# Minibinder variants against a peptidase C39 domain

The target is a peptidase C39 domain-containing protein from Candidatus Pacearchaeota.

Target sequence: MMVQIPYYEQETNYTCGPACMRMVLGSLGIKKSEKQITKLIGTNKIRGTNHRDFLSVVEKYKLRYSVQREATIDELKYFYKNHYKIIVCYFHPTEKIGHYAVVRKLTPTKITLMDPVDGPNKTYSLSYFQKIWSSRKTYNKERSWLMAIRN

Starting binder: MKKKYNIKEINFYKPKTDTWVFIVTIIDEDNPEEPIILKFIVPASDDKAKVRKAIFKYVLKLIASL

This is the structural model for those sequences.
Amino acid sequence: MMVQIPYYEQETNYTCGPACMRMVLGSLGIKKSEKQITKLIGTNKIRGTNHRDFLSVVEKYKLRYSVQREATIDELKYFYKNHYKIIVCYFHPTEKIGHYAVVRKLTPTKITLMDPVDGPNKTYSLSYFQKIWSSRKTYNKERSWLMAIRN
Amino acid sequence: MKKKYNIKEINFYKPKTDTWVFIVTIIDEDNPEEPIILKFIVPASDDKAKVRKAIFKYVLKLIASL
Repeated sequence: MMVQIPYYEQETNYTCGPACMRMVLGSLGIKKSEKQITKLIGTNKIRGTNHRDFLSVVEKYKLRYSVQREATIDELKYFYKNHYKIIVCYFHPTEKIGHYAVVRKLTPTKITLMDPVDGPNKTYSLSYFQKIWSSRKTYNKERSWLMAIRN
Repeated sequence: MKKKYNIKEINFYKPKTDTWVFIVTIIDEDNPEEPIILKFIVPASDDKAKVRKAIFKYVLKLIASL
């Protein structure tokens, strides 16, 4: 049975973080607008969303979470298999900026993202994703960042 | 229900040029105010990514044994 994560497109060019958190919270039965989440996180036009900004939300709703930098594919697979909702930060190859997305599906060879810009089914080969995930050209210059969230 | 553990973070830093320190924070979901903290001190000559993989495997085995 597939986990149902509601898809939300980002409402501004700097709110990919809030949009991802909105998708995660929605999948957990917590309905909030992007504007409400943006205020909680502190997202703004200049810096977007820093990795640590997500903590204010998961702590407010008392959610279990894991935060990792320089994470491995095996760690990503572990959290996926254990039913965590996962936000990743990666270097978006078309937009050439740091970008957040929610993991929709993970196979041994492919990752499918619910991407606030590219739509609910953006798919990369896992080997290619690992390259753009490990870039320092992301928020906080942290490579291979993830936040895994569950009830 | 089975006892549950959450790997909250595998952090790392370099206190000196020749040493990596890895710190793993594990939350016991039945006792979340008392995290399990594991500390690994390894030579900086070791491959950081390889060390992280070994630490992760060790932590999974530890959690399975609890």

All structures and binding changes here are computed from predicted interfaces, not measured.

## N6L/R52K/F56R

The binder's first-strand Asn6 hydrogen-bonds to target Tyr65 and Tyr84. On the binder's helix, Arg52 hydrogen-bonds to target Gln68, Arg69 and Glu70 and pairs with Glu75, while Phe56 rests on target Glu75 and Tyr78. Following these swaps, the binder is predicted to bind far less tightly. No reliable pose emerges, possibly because lysine cannot reproduce arginine's spread of hydrogen bonds.

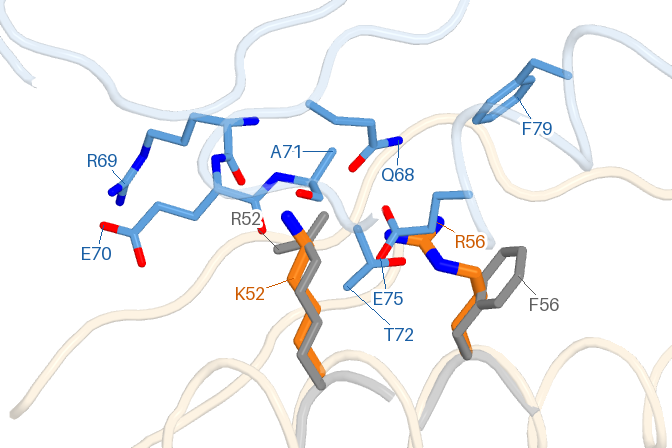
R52K/F56R overlaid on the parent pose near target Glu70, Glu75 and Phe79, with old side chains gray, new ones orange and target residues blue. In every panel, a dashed line is a polar contact in that particular model; the description keeps to bonds found in a majority of the models.

## K8I/I10V

Binder Lys8 lies against target Tyr65 and bonds through its backbone to Ser66 and Val67. The binder's Ile10 backbone bonds to target Gln68. The computed verdict is strongly detrimental. The placement is uncertain, and since both new residues suit strands, the reason is unclear.

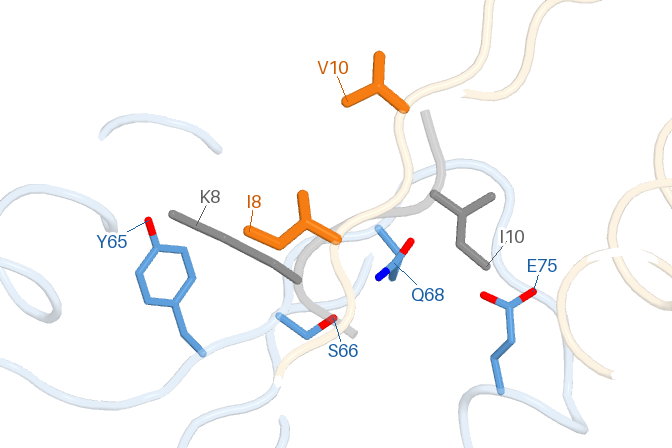
K8I/I10V overlaid on the parent pose beside target Tyr65, Ser66 and Gln68.

## K8Q/L60A

Binder Lys8 contacts target Tyr65 through Val67, and helical Leu60 touches target Tyr78. The predicted hold on the target is tighter, and this variant becomes the parent sequence.

Gln8 adds a hydrogen bond to target Tyr65, though its backbone bond to Ser66 is lost. Ala60 still touches target Tyr78, while binder Ile7 no longer does. Binder Glu9 gains a salt bridge to the target's own Arg52, and binder Phe56 reaches target Phe79. The new amide bond may help, or the smaller alanine may let the helix settle.

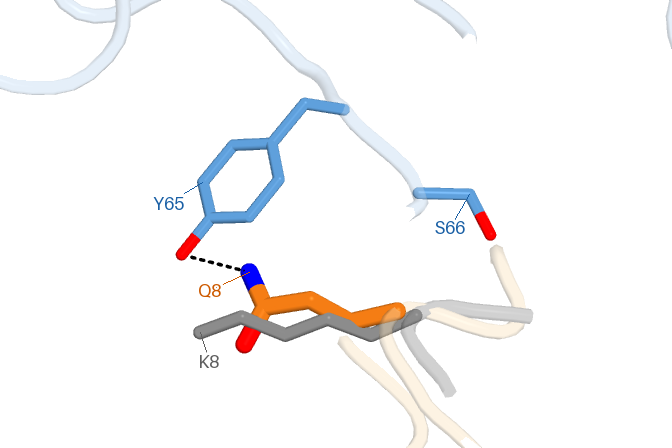
K8Q beside target Tyr65 and Ser66.

## Q8E/R52K

Binder Gln8 hydrogen-bonds to target Tyr65, and binder Arg52 ties target Gln68 through Glu70 to Glu75. With both swaps, the complex is expected to form much less readily, and it has no dependable pose. Lysine retains the charge at 52, so charge alone may be insufficient, though Glu8 could also be responsible.

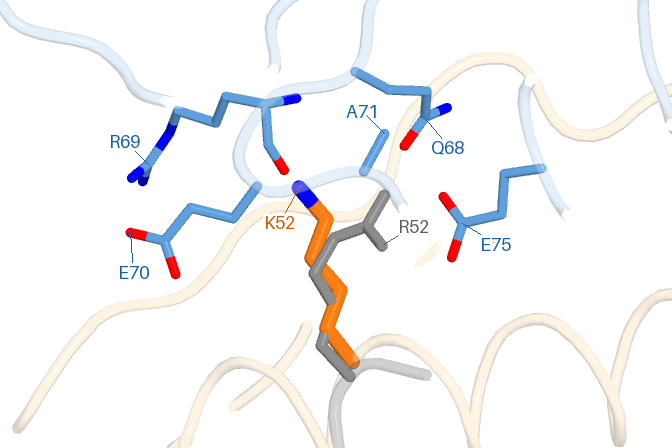
R52K overlaid on the parent pose among target Gln68, Arg69, Glu70 and Glu75.

## K4E/E29V

Both positions are in binder loops: Lys4 has no lasting target contact, and Glu29 leans on target Arg64. The swaps appear to leave predicted affinity higher, and both enter the parent sequence. Glu4 forms a salt bridge with target Arg64, while Val29 keeps the packing there. Reversing the charge at 4 plausibly supplies a better-placed partner for that arginine.

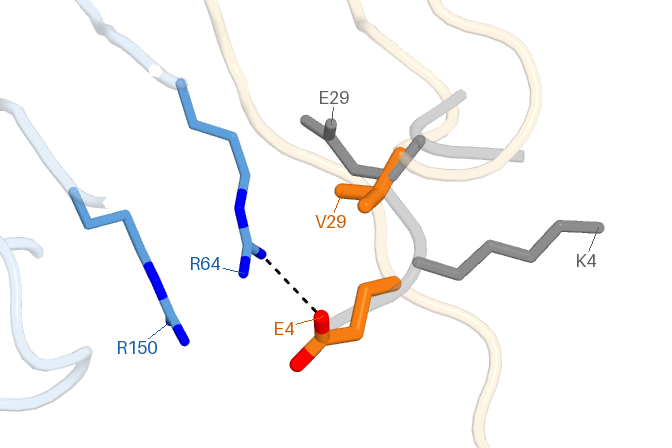
K4E/E29V with target Arg64 and Arg150.

## I7L/Q8N

The binder's Ile7 backbone bonds to target Ser66, and Gln8 bonds to and packs against target Tyr65. After these swaps, modelled binding is less tight. Leu7 now touches target Phe79, and binder Phe56 loses that contact. Asn8 bonds to the backbone of target Tyr65 but stops packing against it. Leucine may displace the phenylalanine, and asparagine may be too short to cover the tyrosine.

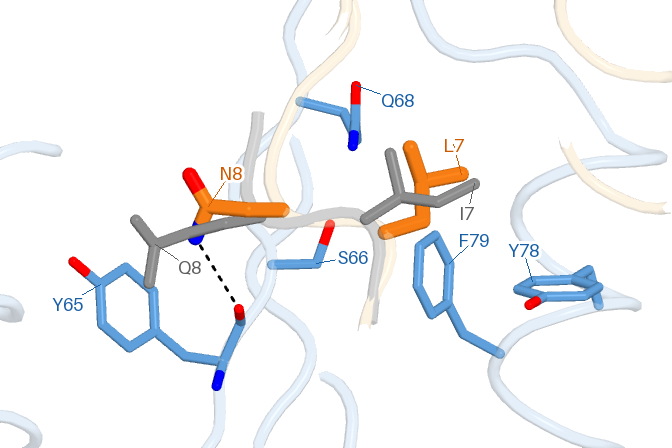
I7L/Q8N near target Tyr65, Ser66, Tyr78 and Phe79.

## Q8R/F56R

Binder Gln8 meets target Tyr65, while Phe56 covers target Glu75, Tyr78 and Phe79. The prediction for this variant is sharply unfavorable. It yields no trustworthy pose, perhaps because a charged arginine at 56 suits that aromatic patch poorly.

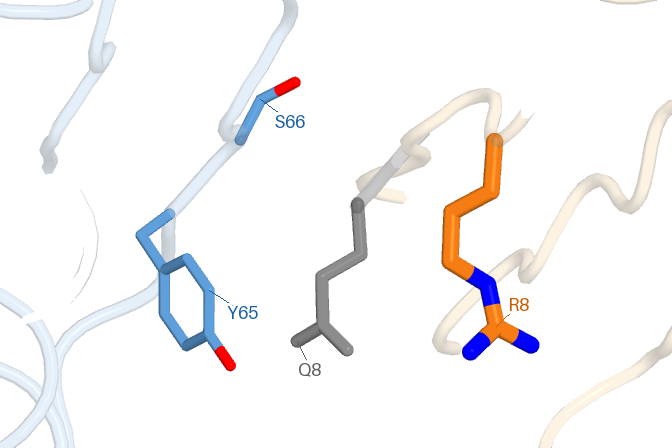
Q8R overlaid on the parent pose beside target Tyr65 and Ser66.

## I10L/F12I/R52Y

Binder Ile10 and Phe12 bond through their backbones to target Gln68 and Arg69, and Phe12 lies on target Arg69 and Glu70. Binder Arg52 grips the same stretch. The computed hold is much looser, with no settled placement. Tyrosine cannot form the salt bridge to target Glu75, and isoleucine lacks a flat ring, so either loss may contribute.

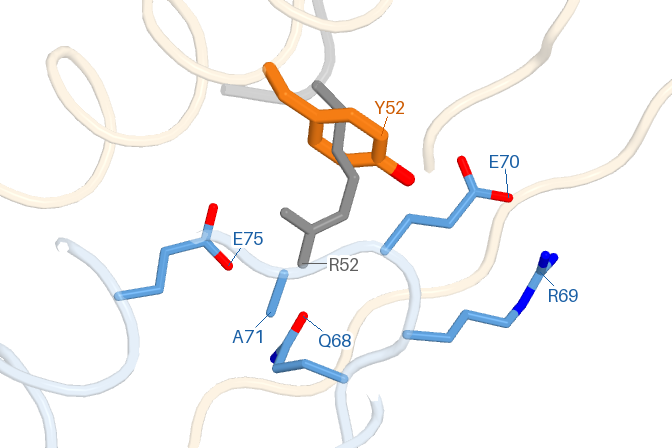
R52Y overlaid on the parent pose among target Gln68, Arg69, Glu70 and Glu75.

## N6Q/Q8K

Binder Asn6 hydrogen-bonds to target Tyr84, and Gln8 to target Tyr65. With these swaps, the complex is predicted to form far less readily.

Gln6 trades target Tyr84 for Arg64 and the Tyr65 backbone. Lys8 loses the hydrogen bond to target Tyr65, and binder Glu9 loses its salt bridge to target Arg52. The lost bonds apparently outweigh the gains, which include a salt bridge from binder Lys53 to target Asp74.

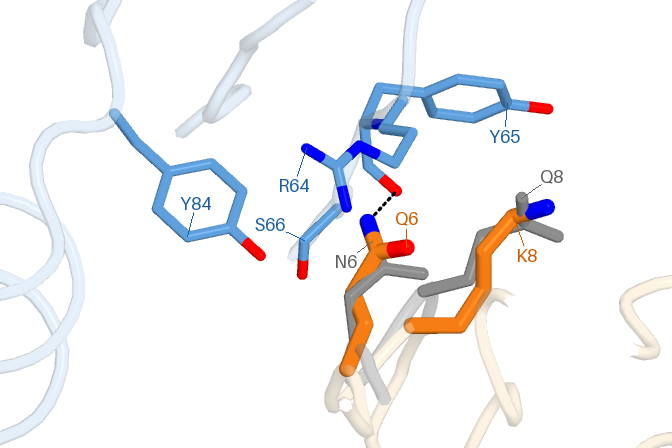
N6Q/Q8K with target Arg64, Tyr65, Ser66 and Tyr84.

## N6D/E34K/L66Q

Binder Asn6 bonds to target Tyr84, while Glu34 and Leu66 sit in loops without steady target contacts. Modelled affinity comes out higher, and all three swaps join the parent sequence.

Asp6 keeps the bond to target Tyr84 and adds packing and a salt bridge with Arg64. Binder Glu9 also comes to touch target Val67. Lys34 and Gln66 make no lasting contact, so aspartate, which adds charge while preserving asparagine's size, is the likeliest contributor.

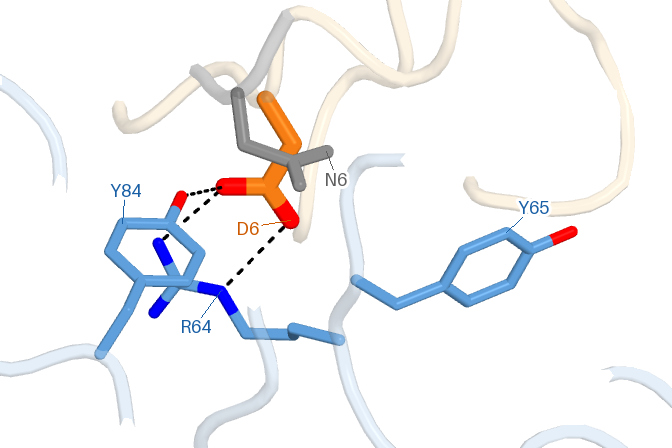
N6D with target Arg64, Tyr65 and Tyr84.

## N11W/F56H

Binder Asn11, on the first strand, hydrogen-bonds to target Arg69, and Phe56 rests on target Glu75, Tyr78 and Phe79. Following the swaps, the binder is expected to bind much more weakly. Its position is unresolved, but tryptophan may crowd the strand, and histidine may be too polar for the aromatic patch.

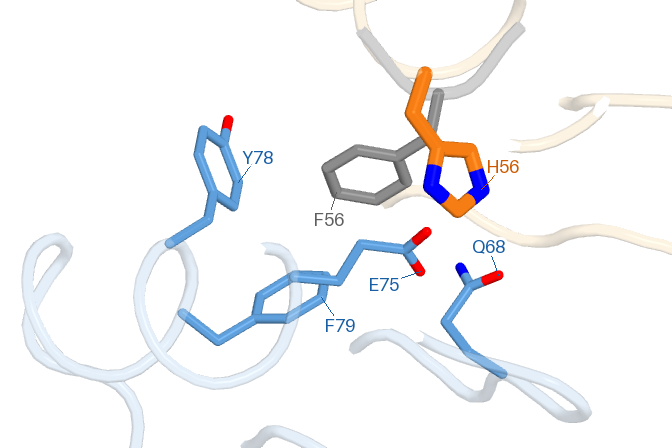
F56H overlaid on the parent pose near target Glu75, Tyr78 and Phe79.

## D6K/E9S/F56Y

Binder Asp6 and Glu9 pair with target Arg64 and Arg52, respectively, and Phe56 meets target Tyr78 and Phe79. The computed verdict is heavily detrimental, without a credible pose. Removing both acids and putting lysine near target Arg64 could explain this, leaving the effect of Tyr56 unknown.

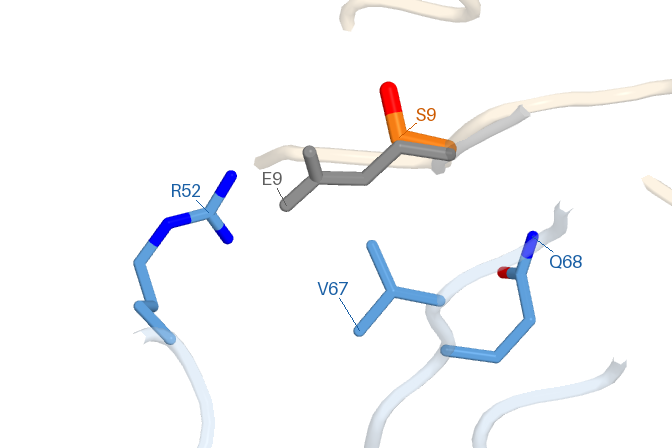
E9S overlaid on the parent pose near target Arg52, Val67 and Gln68.

## V29M/R52M/F56M

Binder Val29 touches target Arg64, while binder Arg52 and Phe56 both contact target Glu75 and nearby residues. The predicted hold is far looser, and no clear pose is found. Methionine offers neither arginine's hydrogen-bond donors nor phenylalanine's ring, which probably weakens the helix's attachment.

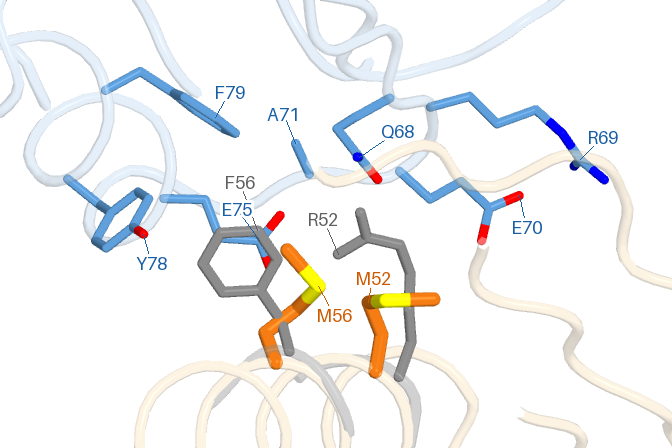
R52M/F56M overlaid on the parent pose near target Glu70, Glu75, Tyr78 and Phe79.

## I7F/V29I

The binder's Ile7 backbone bonds to target Ser66, and Val29 sits against target Arg64. With these larger side chains, the modelled complex forms much less readily and lacks a reliable arrangement. As with leucine, phenylalanine at 7 might intrude on the space used by binder Phe56.

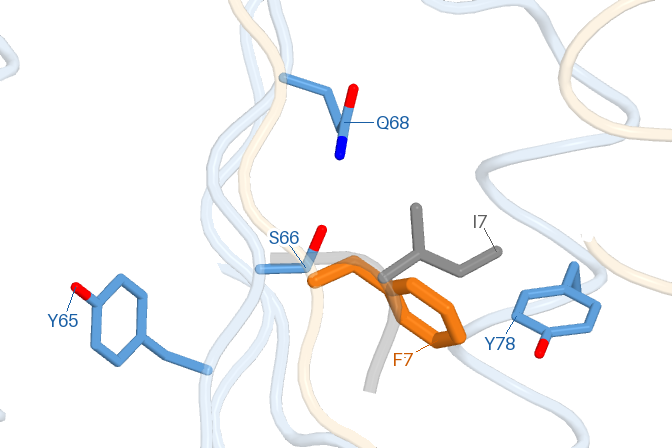
I7F overlaid on the parent pose near target Tyr65, Ser66 and Tyr78.

## E4R/E9H/F56M

Binder Glu4 and Glu9 form salt bridges with target Arg64 and Arg52, and Phe56 covers the target's aromatic patch. These swaps seem to leave predicted affinity far lower, with the pose in doubt. Losing both acids and the ring is a plausible cause, and Arg4 may also repel target Arg64.

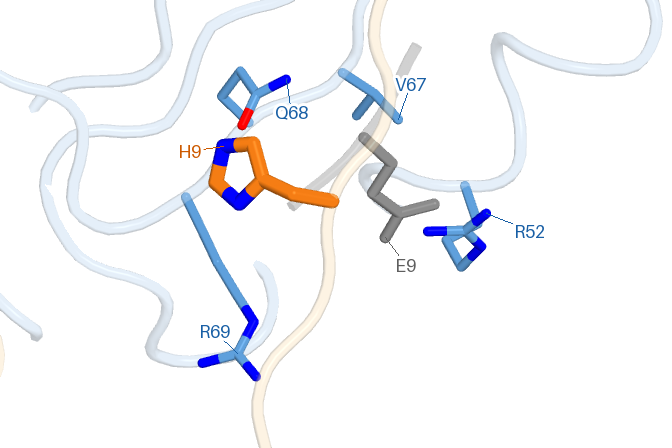
E9H overlaid on the parent pose near target Arg52, Val67 and Arg69.

## I7L/V29Q/R52W

Binder Ile7 bonds to target Ser66, Val29 touches target Arg64, and binder Arg52 links the target's Arg69–Glu70 loop to Glu75. After the swaps, computed binding is much weaker. No convincing pose results, perhaps because bulky, uncharged tryptophan cannot take over the arginine's polar network.

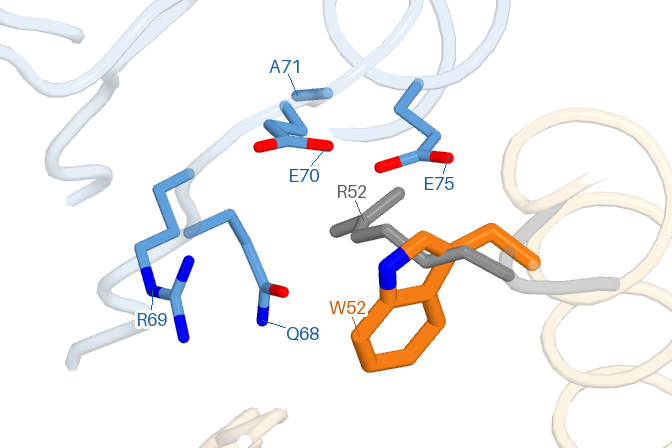
R52W overlaid on the parent pose among target Gln68, Arg69, Glu70 and Glu75.

## E9K/F12G/V29P

Binder Glu9 contacts target Arg52 and Val67, Phe12 lies on target Arg69 and Glu70, and Val29 meets target Arg64. The predicted verdict is severely detrimental, with no firm placement. Lys9 may repel target Arg52, while glycine removes a packing surface and could loosen the strand.

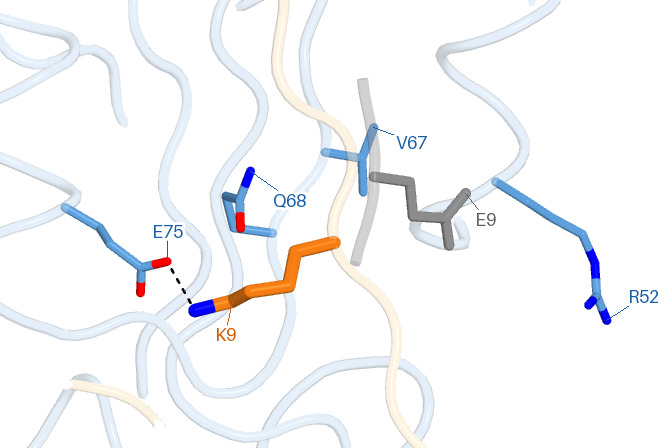
E9K near target Arg52, Val67 and Gln68.

## Final design and target preferences

The best design carries K4E/N6D/K8Q/E29V/E34K/L60A/L66Q. Its interface is confidently modelled, and it is predicted to bind far better than the starting binder.

Final sequence: MKKEYDIQEINFYKPKTDTWVFIVTIIDVDNPEKPIILKFIVPASDDKAKVRKAIFKYVAKLIASQ

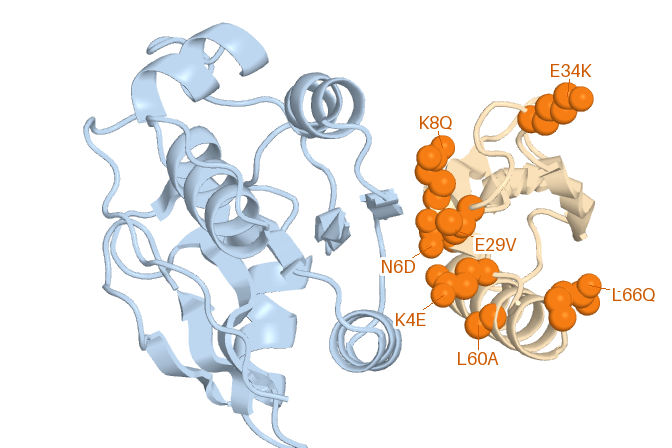
The final complex, with the target pale blue, the binder pale orange and side chains that differ from the start as orange spheres.

The predictions favor a binder strand that makes backbone hydrogen bonds along target Ser66 through Arg69. Acids at binder positions 4 and 6 pair with target Arg64, and another at 9 pairs with target Arg52. The favored strand also has Ile7, Gln8 against target Tyr65, and Asn11 and Phe12 at target Arg69.

On the binder's helix, the predictions favor Arg52 for the target's Gln68–Glu70 stretch and Glu75, and Phe56 for target Tyr78 and Phe79. Small nonpolar residues suffice at binder positions 29 and 60.

Every variant tested more than one swap, so individual preferences remain inferences. With that limit, the predictions argue against replacing binder Arg52 or Phe56, even conservatively, against altering Ile7 or Gln8, and against putting positive charge at 4, 6 or 9, facing the target's arginines.